# Editing a nanobody against an ANR family regulator

The target is an ANR family transcriptional regulator from Enterobacterales: MDKYHQFARIAVKAECDECYLTALQFWQKSIKTKEGYLHREWVNKRIEMCKNKIARKQKNSYQFYAK

The starting binder is a 126-residue nanobody: EVQLVESGGGVVQPGGSLRLSCAASGFIIRSYSMYWYRQAAGIERELIASISTRGTAFYVDSVKGRFTISRDNSENTMYLQMNSLRAEDTGLYYCAKDGPGDSFVDTDDLGIALVWGQGTLVTVSS

Predicted structure:
Amino acid sequence: MDKYHQFARIAVKAECDECYLTALQFWQKSIKTKEGYLHREWVNKRIEMCKNKIARKQKNSYQFYAK
Amino acid sequence: EVQLVESGGGVVQPGGSLRLSCAASGFIIRSYSMYWYRQAAGIERELIASISTRGTAFYVDSVKGRFTISRDNSENTMYLQMNSLRAEDTGLYYCAKDGPGDSFVDTDDLGIALVWGQGTLVTVSS
């Protein structure tokens, strides 16, 4: 299994576990590989999705603690 | 006030073991994904291990099989058990929490805010 697929597999599993920062980091690792360039449009969409999930989680946590 | 305090770092011979602790206050550790990063000299911090709220652990290849992340919810503390240490494991180790807090550290060019501790130094040297 090449490096792109190794990282992408971890990123997908992290997404399934809602561990979006881990998923984001491994998607970023995947795009920096030799093979990752071929998948860059897909990976960039996953990166954007992970960023959006993280932002929603941070926003909700801030509202909870912002009293 | 969300705080993370790392401890357990030190000087150890190659092949040795250390257990790092990350004591959390101001939040319930079980409710968040928790992370270990390390920073070697001249290198940006890298994510090396994480644990999800469901208890699933993730590791980068360089530490997989040697390091174990865990948490003790009753003590509100996360751990990193480091075995078979190598010289390249030398660095400053940080724990981190996603979500809001008083601390912000750039985790790449993403601008994602994390709560960080002060770090604990691990030196692997003969």

The site is mostly helical. The nanobody's CDR2 loop sits by target Asp17, Cys19 and Thr22, while CDR3 reaches across target Leu21 to the stretch from Lys51 to Gln58. CDR1 and the framework add further contacts. Numbering is sequential along each chain, with no antibody scheme applied.

All structures here are computed, and the effects on binding are predictions that no experiment has checked.

## The CDR3 and CDR1 loops

Q: Binder Leu110 rests against target Leu24, Gln28 and Lys51. What does Leu110 to Asp do?

A: Computed binding goes up, and the edit is kept. Asp110 forms a hydrogen bond with target Gln28 and a salt bridge with Lys51. A carboxylate probably suits these polar neighbors better than a hydrocarbon does.

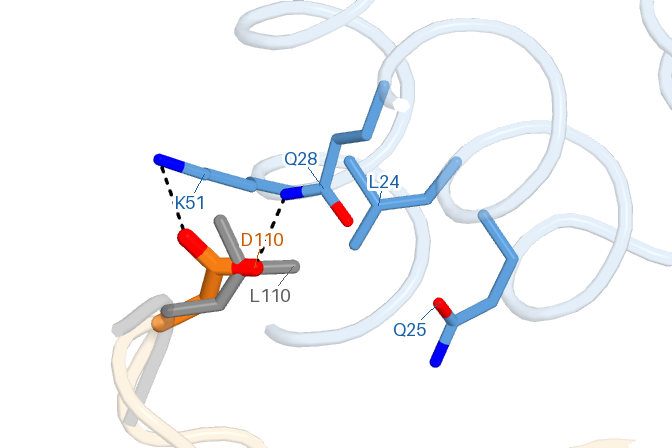
Leu110 to Asp, with the old side chain gray, the new one orange, and target Leu24, Gln25, Gln28 and Lys51 blue. Only one of the repeated predictions is pictured each time, with dashes for its possible hydrogen bonds; only those that persist from model to model count as bonds in the text.

Q: Ile29, in CDR1, has no lasting contact with the target. How does Ile29 to Phe fare?

A: It is expected to reduce affinity and is set aside. Phe29 finds no steady partner either, and binder Ser52 loses its packing against target Cys19. The contacts offer no direct explanation.

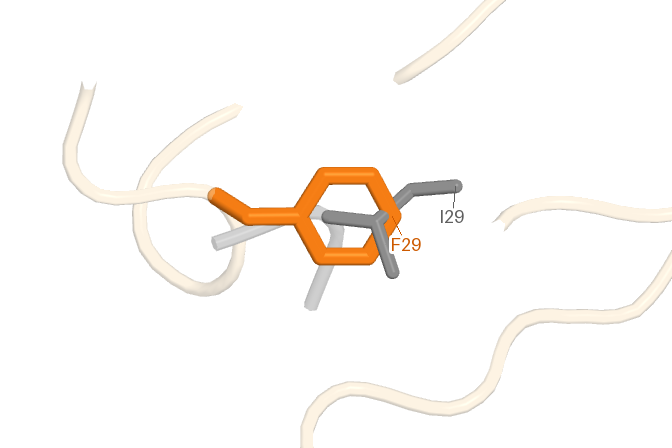
Ile29 to Phe, with no target residue near enough to draw.

Q: Pro100, in CDR3, lies against target Gln58 and Ser61. What follows from Pro100 to Gly?

A: Computed binding goes down, so proline stays. Gly100 makes no steady contact and the pose shifts, costing binder Asp110 its salt bridge and Ile112 its contact with target Ile54. Trading a rigid residue for a flexible one may loosen the loop in this setting.

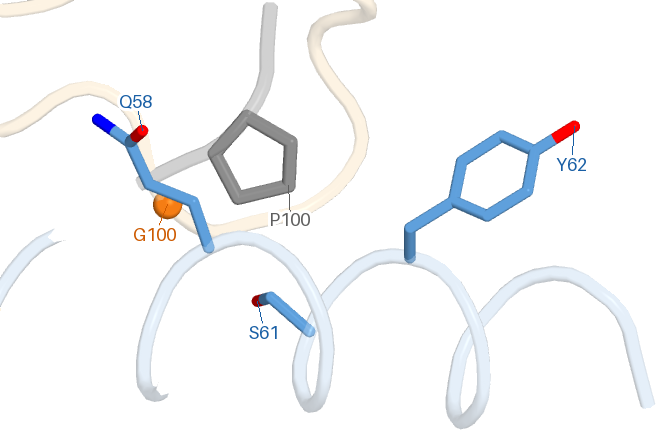
Pro100 to Gly beside target Gln58, Ser61 and Tyr62.

## Around target Cys19 and Thr22

Q: Binder Tyr35 touches target Cys19 and Leu21, Ser50 hydrogen-bonds to target Thr22, and Ala113 meets target Gln58 through packing and a backbone hydrogen bond. What about Tyr35 to Phe, Ser50 to Gly and Ala113 to Phe together?

A: The combination is predicted to be very damaging and is dropped. The model cannot place this variant reliably. Two lost hydroxyls or the added bulk could be responsible, but the edits cannot be separated.

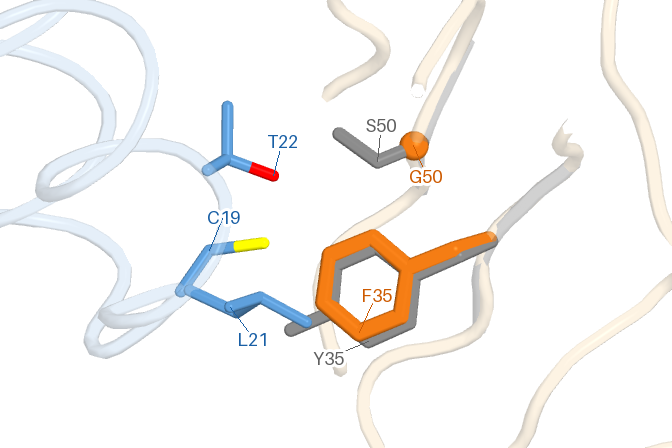
Tyr35 to Phe and Ser50 to Gly, laid onto the earlier pose near target Cys19, Leu21 and Thr22.

Q: Binder Phe58 covers target Lys13, Ala14, Cys19 and Thr22. What is the effect of Phe58 to Asn?

A: The variant is far less likely to bind, by the model, so Phe58 remains. No dependable pose emerges. A small polar amide probably cannot replace the ring's broad nonpolar surface.

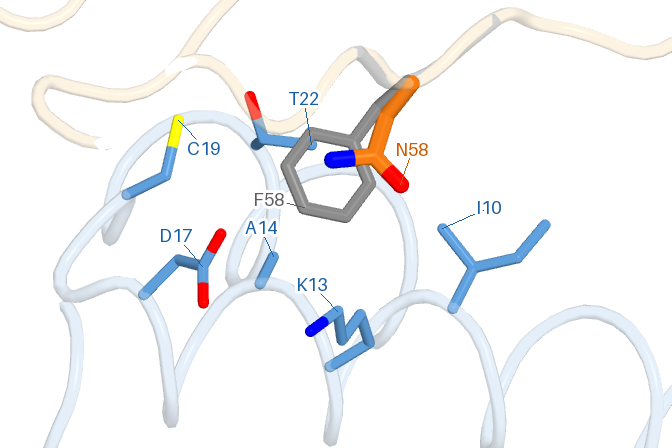
Phe58 to Asn, overlaid on the earlier pose by target Lys13, Ala14, Cys19 and Thr22.

## CDR3 and the target's C-terminal stretch

Q: Binder Asp98 forms a salt bridge with target Lys57, Pro100 touches target Gln58 and Ser61, and Asp102 has no steady partner. What happens with Asp98 to Leu, Pro100 to Gly and Asp102 to Phe?

A: The set is expected to enhance affinity, and all three join Asp110 in the best design so far. Leu98 nestles among target Leu21, Ile54, Lys57 and Gln58, Gly100 only grazes the surface, and Phe102 meets target Tyr62. New nonpolar packing plausibly outweighs the lost salt bridge.

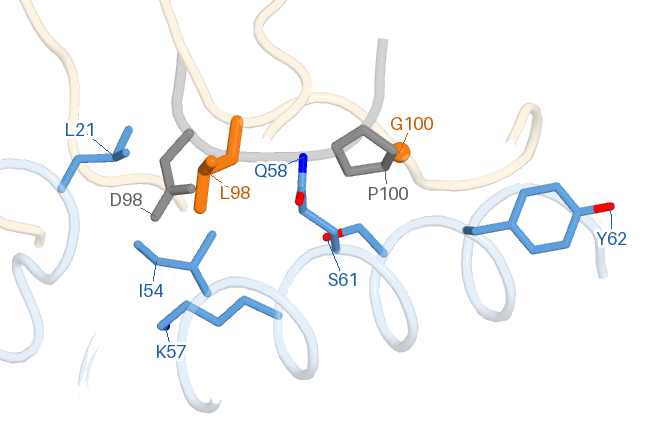
Asp98 to Leu and Pro100 to Gly near target Leu21, Ile54, Lys57, Gln58, Ser61 and Tyr62.

Q: Binder Phe102 now leans on target Tyr62. What does the reversal, Phe102 to Asp, show?

A: Computed binding is about the same, and Phe102 is retained. Asp102 has no steady contact, and binder Leu98 no longer touches target Lys57. Since the ring seems dispensable and Gly100 alone was unfavorable, Leu98 is the likeliest source of the previous gain.

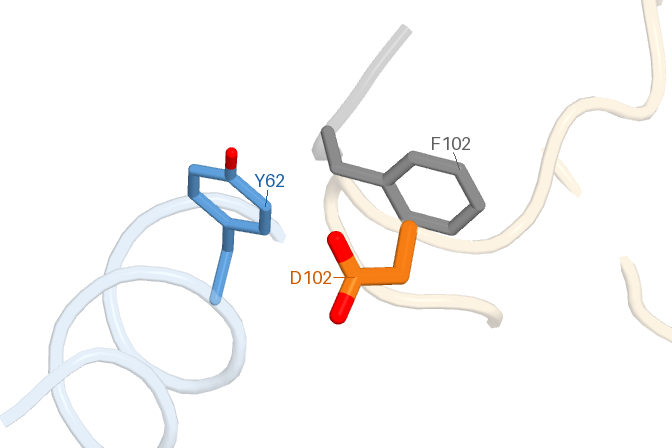
Phe102 to Asp beside target Tyr62.

Q: The backbone of binder Ala113 hydrogen-bonds to target Gln58. How does Ala113 to His fare?

A: It is predicted to be tolerated, with no clear gain, and is not adopted. His113 keeps the bond, presumably because it needs no particular side chain, although binder Leu98 loses contact with target Lys57.

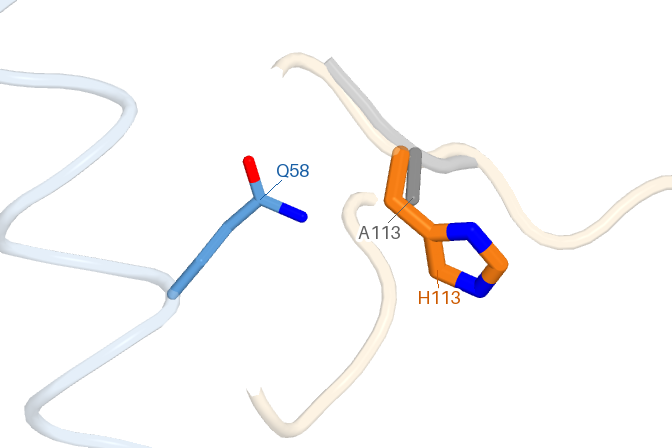
Ala113 to His next to target Gln58.

Q: Binder Ile112 sits against target Leu21 and Ile54. What comes of Ile112 to Met?

A: It is expected to reduce affinity, so Ile112 stays. Met112 merely brushes target Gln58, while binder Phe102 and Asp110 lose their holds on target Tyr62 and Lys51. The branched isoleucine may seat the loop better than flexible methionine.

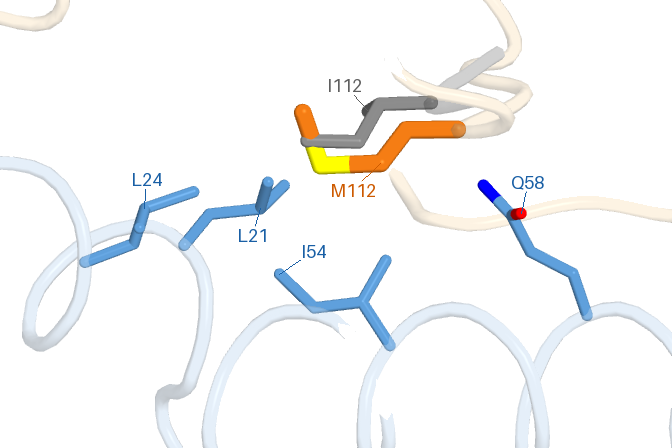
Ile112 to Met among target Leu21, Leu24, Ile54 and Gln58.

## CDR1, CDR2 and the target's Thr22 patch

Q: Binder Phe27 skims target Tyr65, Ser50 hydrogen-bonds to target Thr22, and Asp110 pairs with target Lys51. What do Phe27 to Tyr, Ser50 to Asn and Asp110 to Ser do together?

A: Computed binding falls sharply, and none is kept. There is no trustworthy pose to inspect. Two polar interactions are put at risk at once, but no single edit can be blamed.

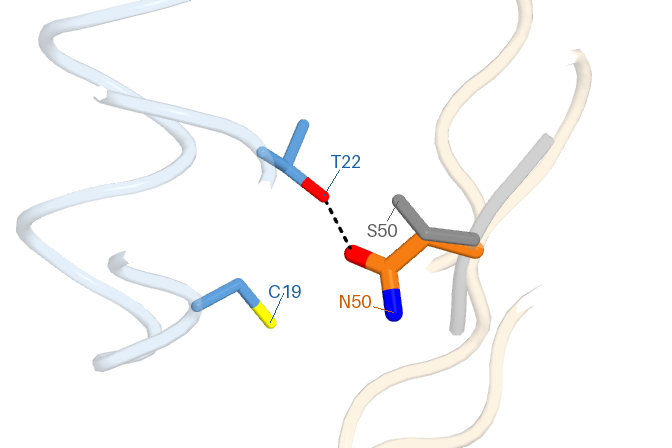
Ser50 to Asn near target Cys19 and Thr22.

Q: Binder Tyr35 contacts target Cys19 and Leu21. What about Tyr35 to Trp?

A: It is predicted to be highly damaging and is discarded. The model settles on no convincing arrangement. The larger double ring may not fit the space tyrosine occupies.

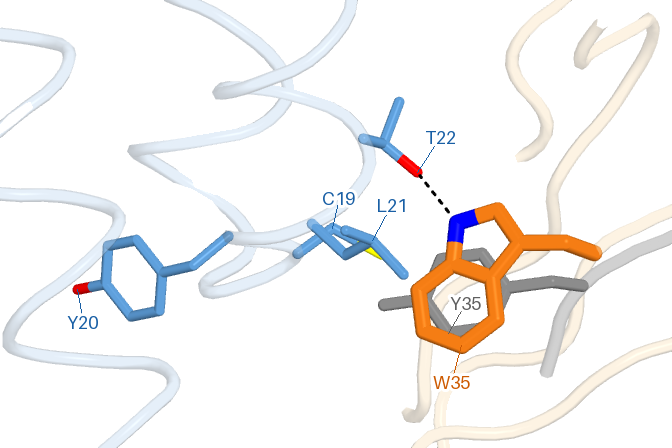
Tyr35 to Trp by target Cys19, Tyr20, Leu21 and Thr22.

Q: Binder Ser50 has its hydrogen bond to target Thr22. What does Ser50 to Tyr change?

A: The variant is less likely to bind, by the model, so serine stays. Tyr50 touches target Ala14, Asp17, Cys19 and Thr22 and hydrogen-bonds to Asp17. Other contacts appear too, but binder Tyr35 loses target Cys19, and binder Leu47 loses target Gln25. The ring seems to gain its contacts at its neighbors' expense.

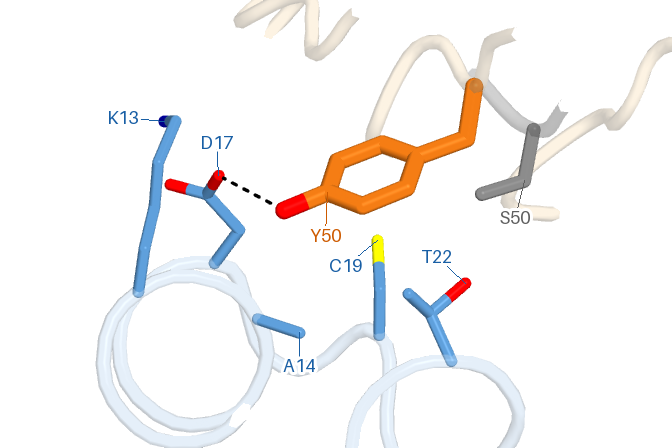
Ser50 to Tyr with target Lys13, Ala14, Asp17, Cys19 and Thr22.

Q: Binder Ile29 still has no steady target contact. What does Ile29 to Phe do in the present best design so far?

A: It is expected to enhance affinity greatly and is carried forward. Phe29 itself has no lasting contact, but binder Ser31 gains a backbone hydrogen bond to target Lys57, and binder Tyr32 packs against that lysine and hydrogen-bonds to target Ser61. Binder Leu47 gives up its backbone bond to target Gln25, and Leu98 its contact with target Leu21.

Phe29 may reshape CDR1 from within. The same edit was unfavorable before positions 98, 100 and 102 changed, so its value appears to depend on CDR3.

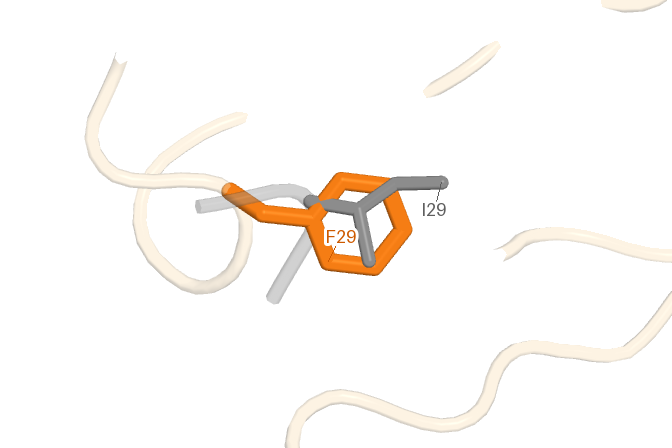
Ile29 to Phe, with no target residue within drawing distance.

## Across the three loops

Q: Binder Thr56 touches and hydrogen-bonds to target Asp17, Phe102 rests on target Tyr62, and Asp110 pairs with target Lys51. How do Thr56 to Arg, Phe102 to Ala and Asp110 to Leu fare?

A: Computed binding drops steeply, and the set is rejected. Arg56 forms a salt bridge with target Asp17, but Ala102 and Leu110 have no steady partners, and binder Ser52 and Arg54 lose packing. Crowding in CDR2 and the missing charge at 110 could both contribute.

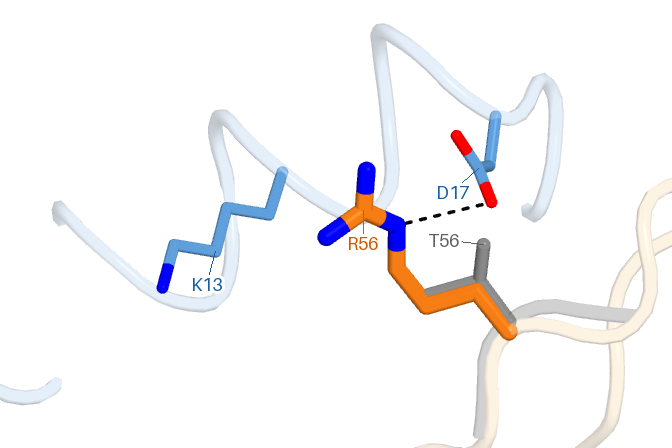
Thr56 to Arg beside target Lys13 and Asp17.

Q: Binder Ser31 hydrogen-bonds through its backbone to target Lys57. What is the effect of Ser31 to Gln?

A: Predicted affinity is essentially unchanged, and Ser31 stays. Gln31 makes the same backbone bond, so its longer side chain appears to add little.

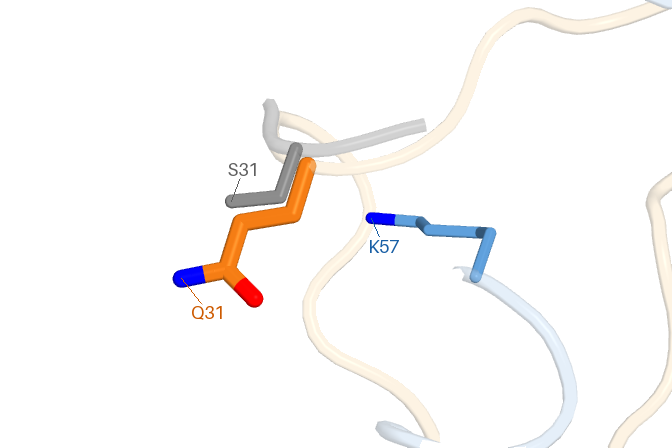
Ser31 to Gln near target Lys57.

Q: Binder Phe58 still spans target Lys13, Ala14, Cys19 and Thr22. What happens with Phe58 to Val?

A: It is expected to reduce affinity severely and is dropped. Val58 reaches the same residues except Cys19. Despite new framework contacts, binder Ser52 and Arg54 lose interactions with target Asp17. Taken with the asparagine variant, this suggests that the position needs size as well as nonpolar character.

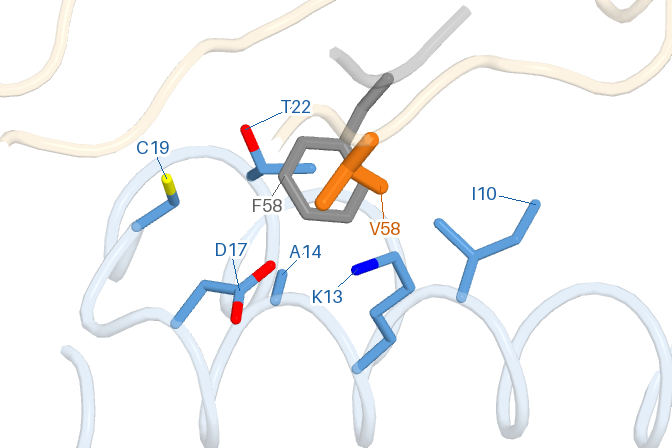
Phe58 to Val facing target Lys13, Ala14, Asp17, Cys19 and Thr22.

Q: With binder Ser31 bonded through its backbone to target Lys57, what does Ser31 to Lys do?

A: It is predicted to be neutral, leaving the best design so far as it is. Lys31 preserves the bond despite its positive charge, which again suggests that the backbone does the work here.

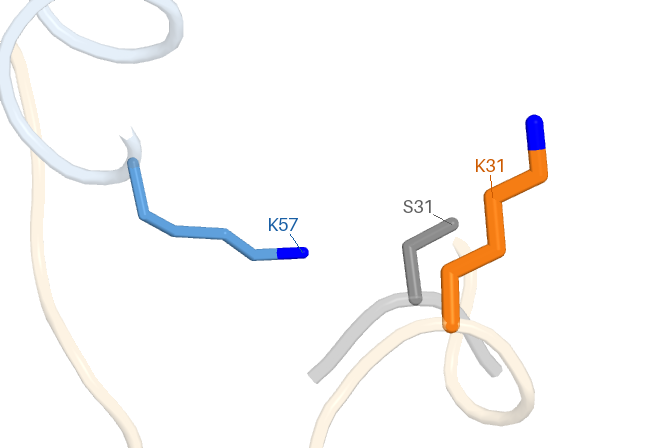
Ser31 to Lys near target Lys57.

Q: Binder Ile112 presses against target Ile54. What comes of Ile112 to Gly?

A: The variant is much less likely to bind, by the model, and is not kept. Gly112 makes only glancing contact with target Ile54 and Gln58, and binder Ser52 and Arg54 lose packing in CDR2. Removing the side chain probably takes away a nonpolar anchor.

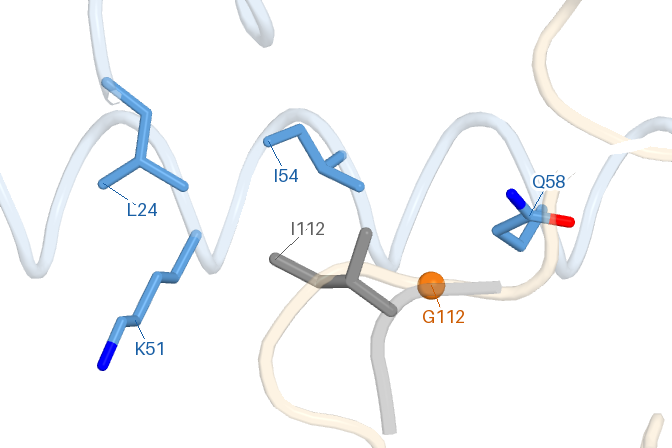
Ile112 to Gly with target Leu24, Lys51, Ile54 and Gln58.

Q: Binder Thr56 hydrogen-bonds to target Asp17, Phe58 covers the patch around target Ala14, and Asp110 pairs with target Lys51. What about Thr56 to Val, Phe58 to Leu and Asp110 to Phe?

A: Together they are predicted to be very damaging and are discarded. No reliable complex is found. The variant removes a hydroxyl, the ring at 58 and a charge, and their separate costs are unknown.

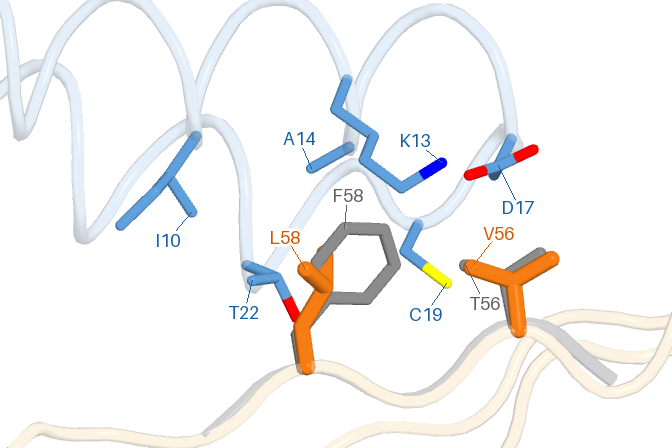
Phe58 to Leu and Thr56 to Val near target Lys13, Ala14, Asp17, Cys19 and Thr22.

## The whole interface

The best design overall carries Ile29 to Phe, Asp98 to Leu, Pro100 to Gly, Asp102 to Phe and Leu110 to Asp. Its interface is modeled with confidence, and its computed binding is far better than the starting design's.

Its sequence is: EVQLVESGGGVVQPGGSLRLSCAASGFIFRSYSMYWYRQAAGIERELIASISTRGTAFYVDSVKGRFTISRDNSENTMYLQMNSLRAEDTGLYYCAKLGGGFSFVDTDDDGIALVWGQGTLVTVSS

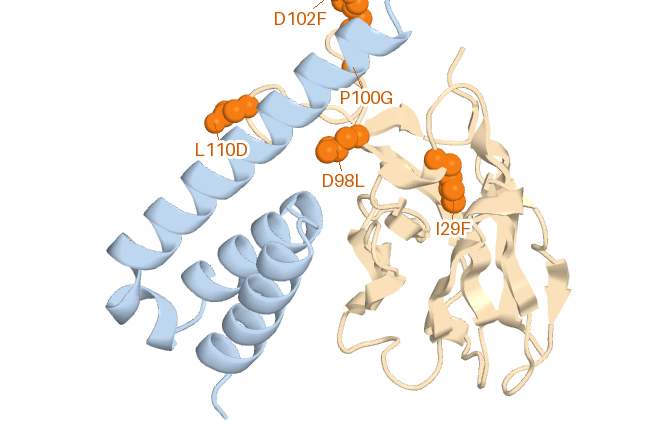
The final complex, with the target pale blue, the binder pale orange and the side chains that differ from the start as orange spheres.

Around target Cys19 and Thr22, the predictions favor a close fit: a broad aromatic ring at binder position 58, tyrosine over tryptophan at 35, and a small hydrogen-bonding serine at 50. Binder Ser52 and Thr56 supply hydrogen bonds to target Asp17, though neither is tested alone.

From target Lys51 to Gln58, they favor nonpolar packing with a matching charge alongside: binder Ile112 and probably Leu98 against target Ile54, and Asp110 opposite target Lys51. Phenylalanine at binder position 29 is favored only with the edited CDR3, while positions 31, 102 and 113 have some latitude.

The predictions argue against shrinking binder Phe58, swapping Ile112 for a flexible or absent side chain, adding bulk at 35 or 50, and introducing Gly100 without its companion edits.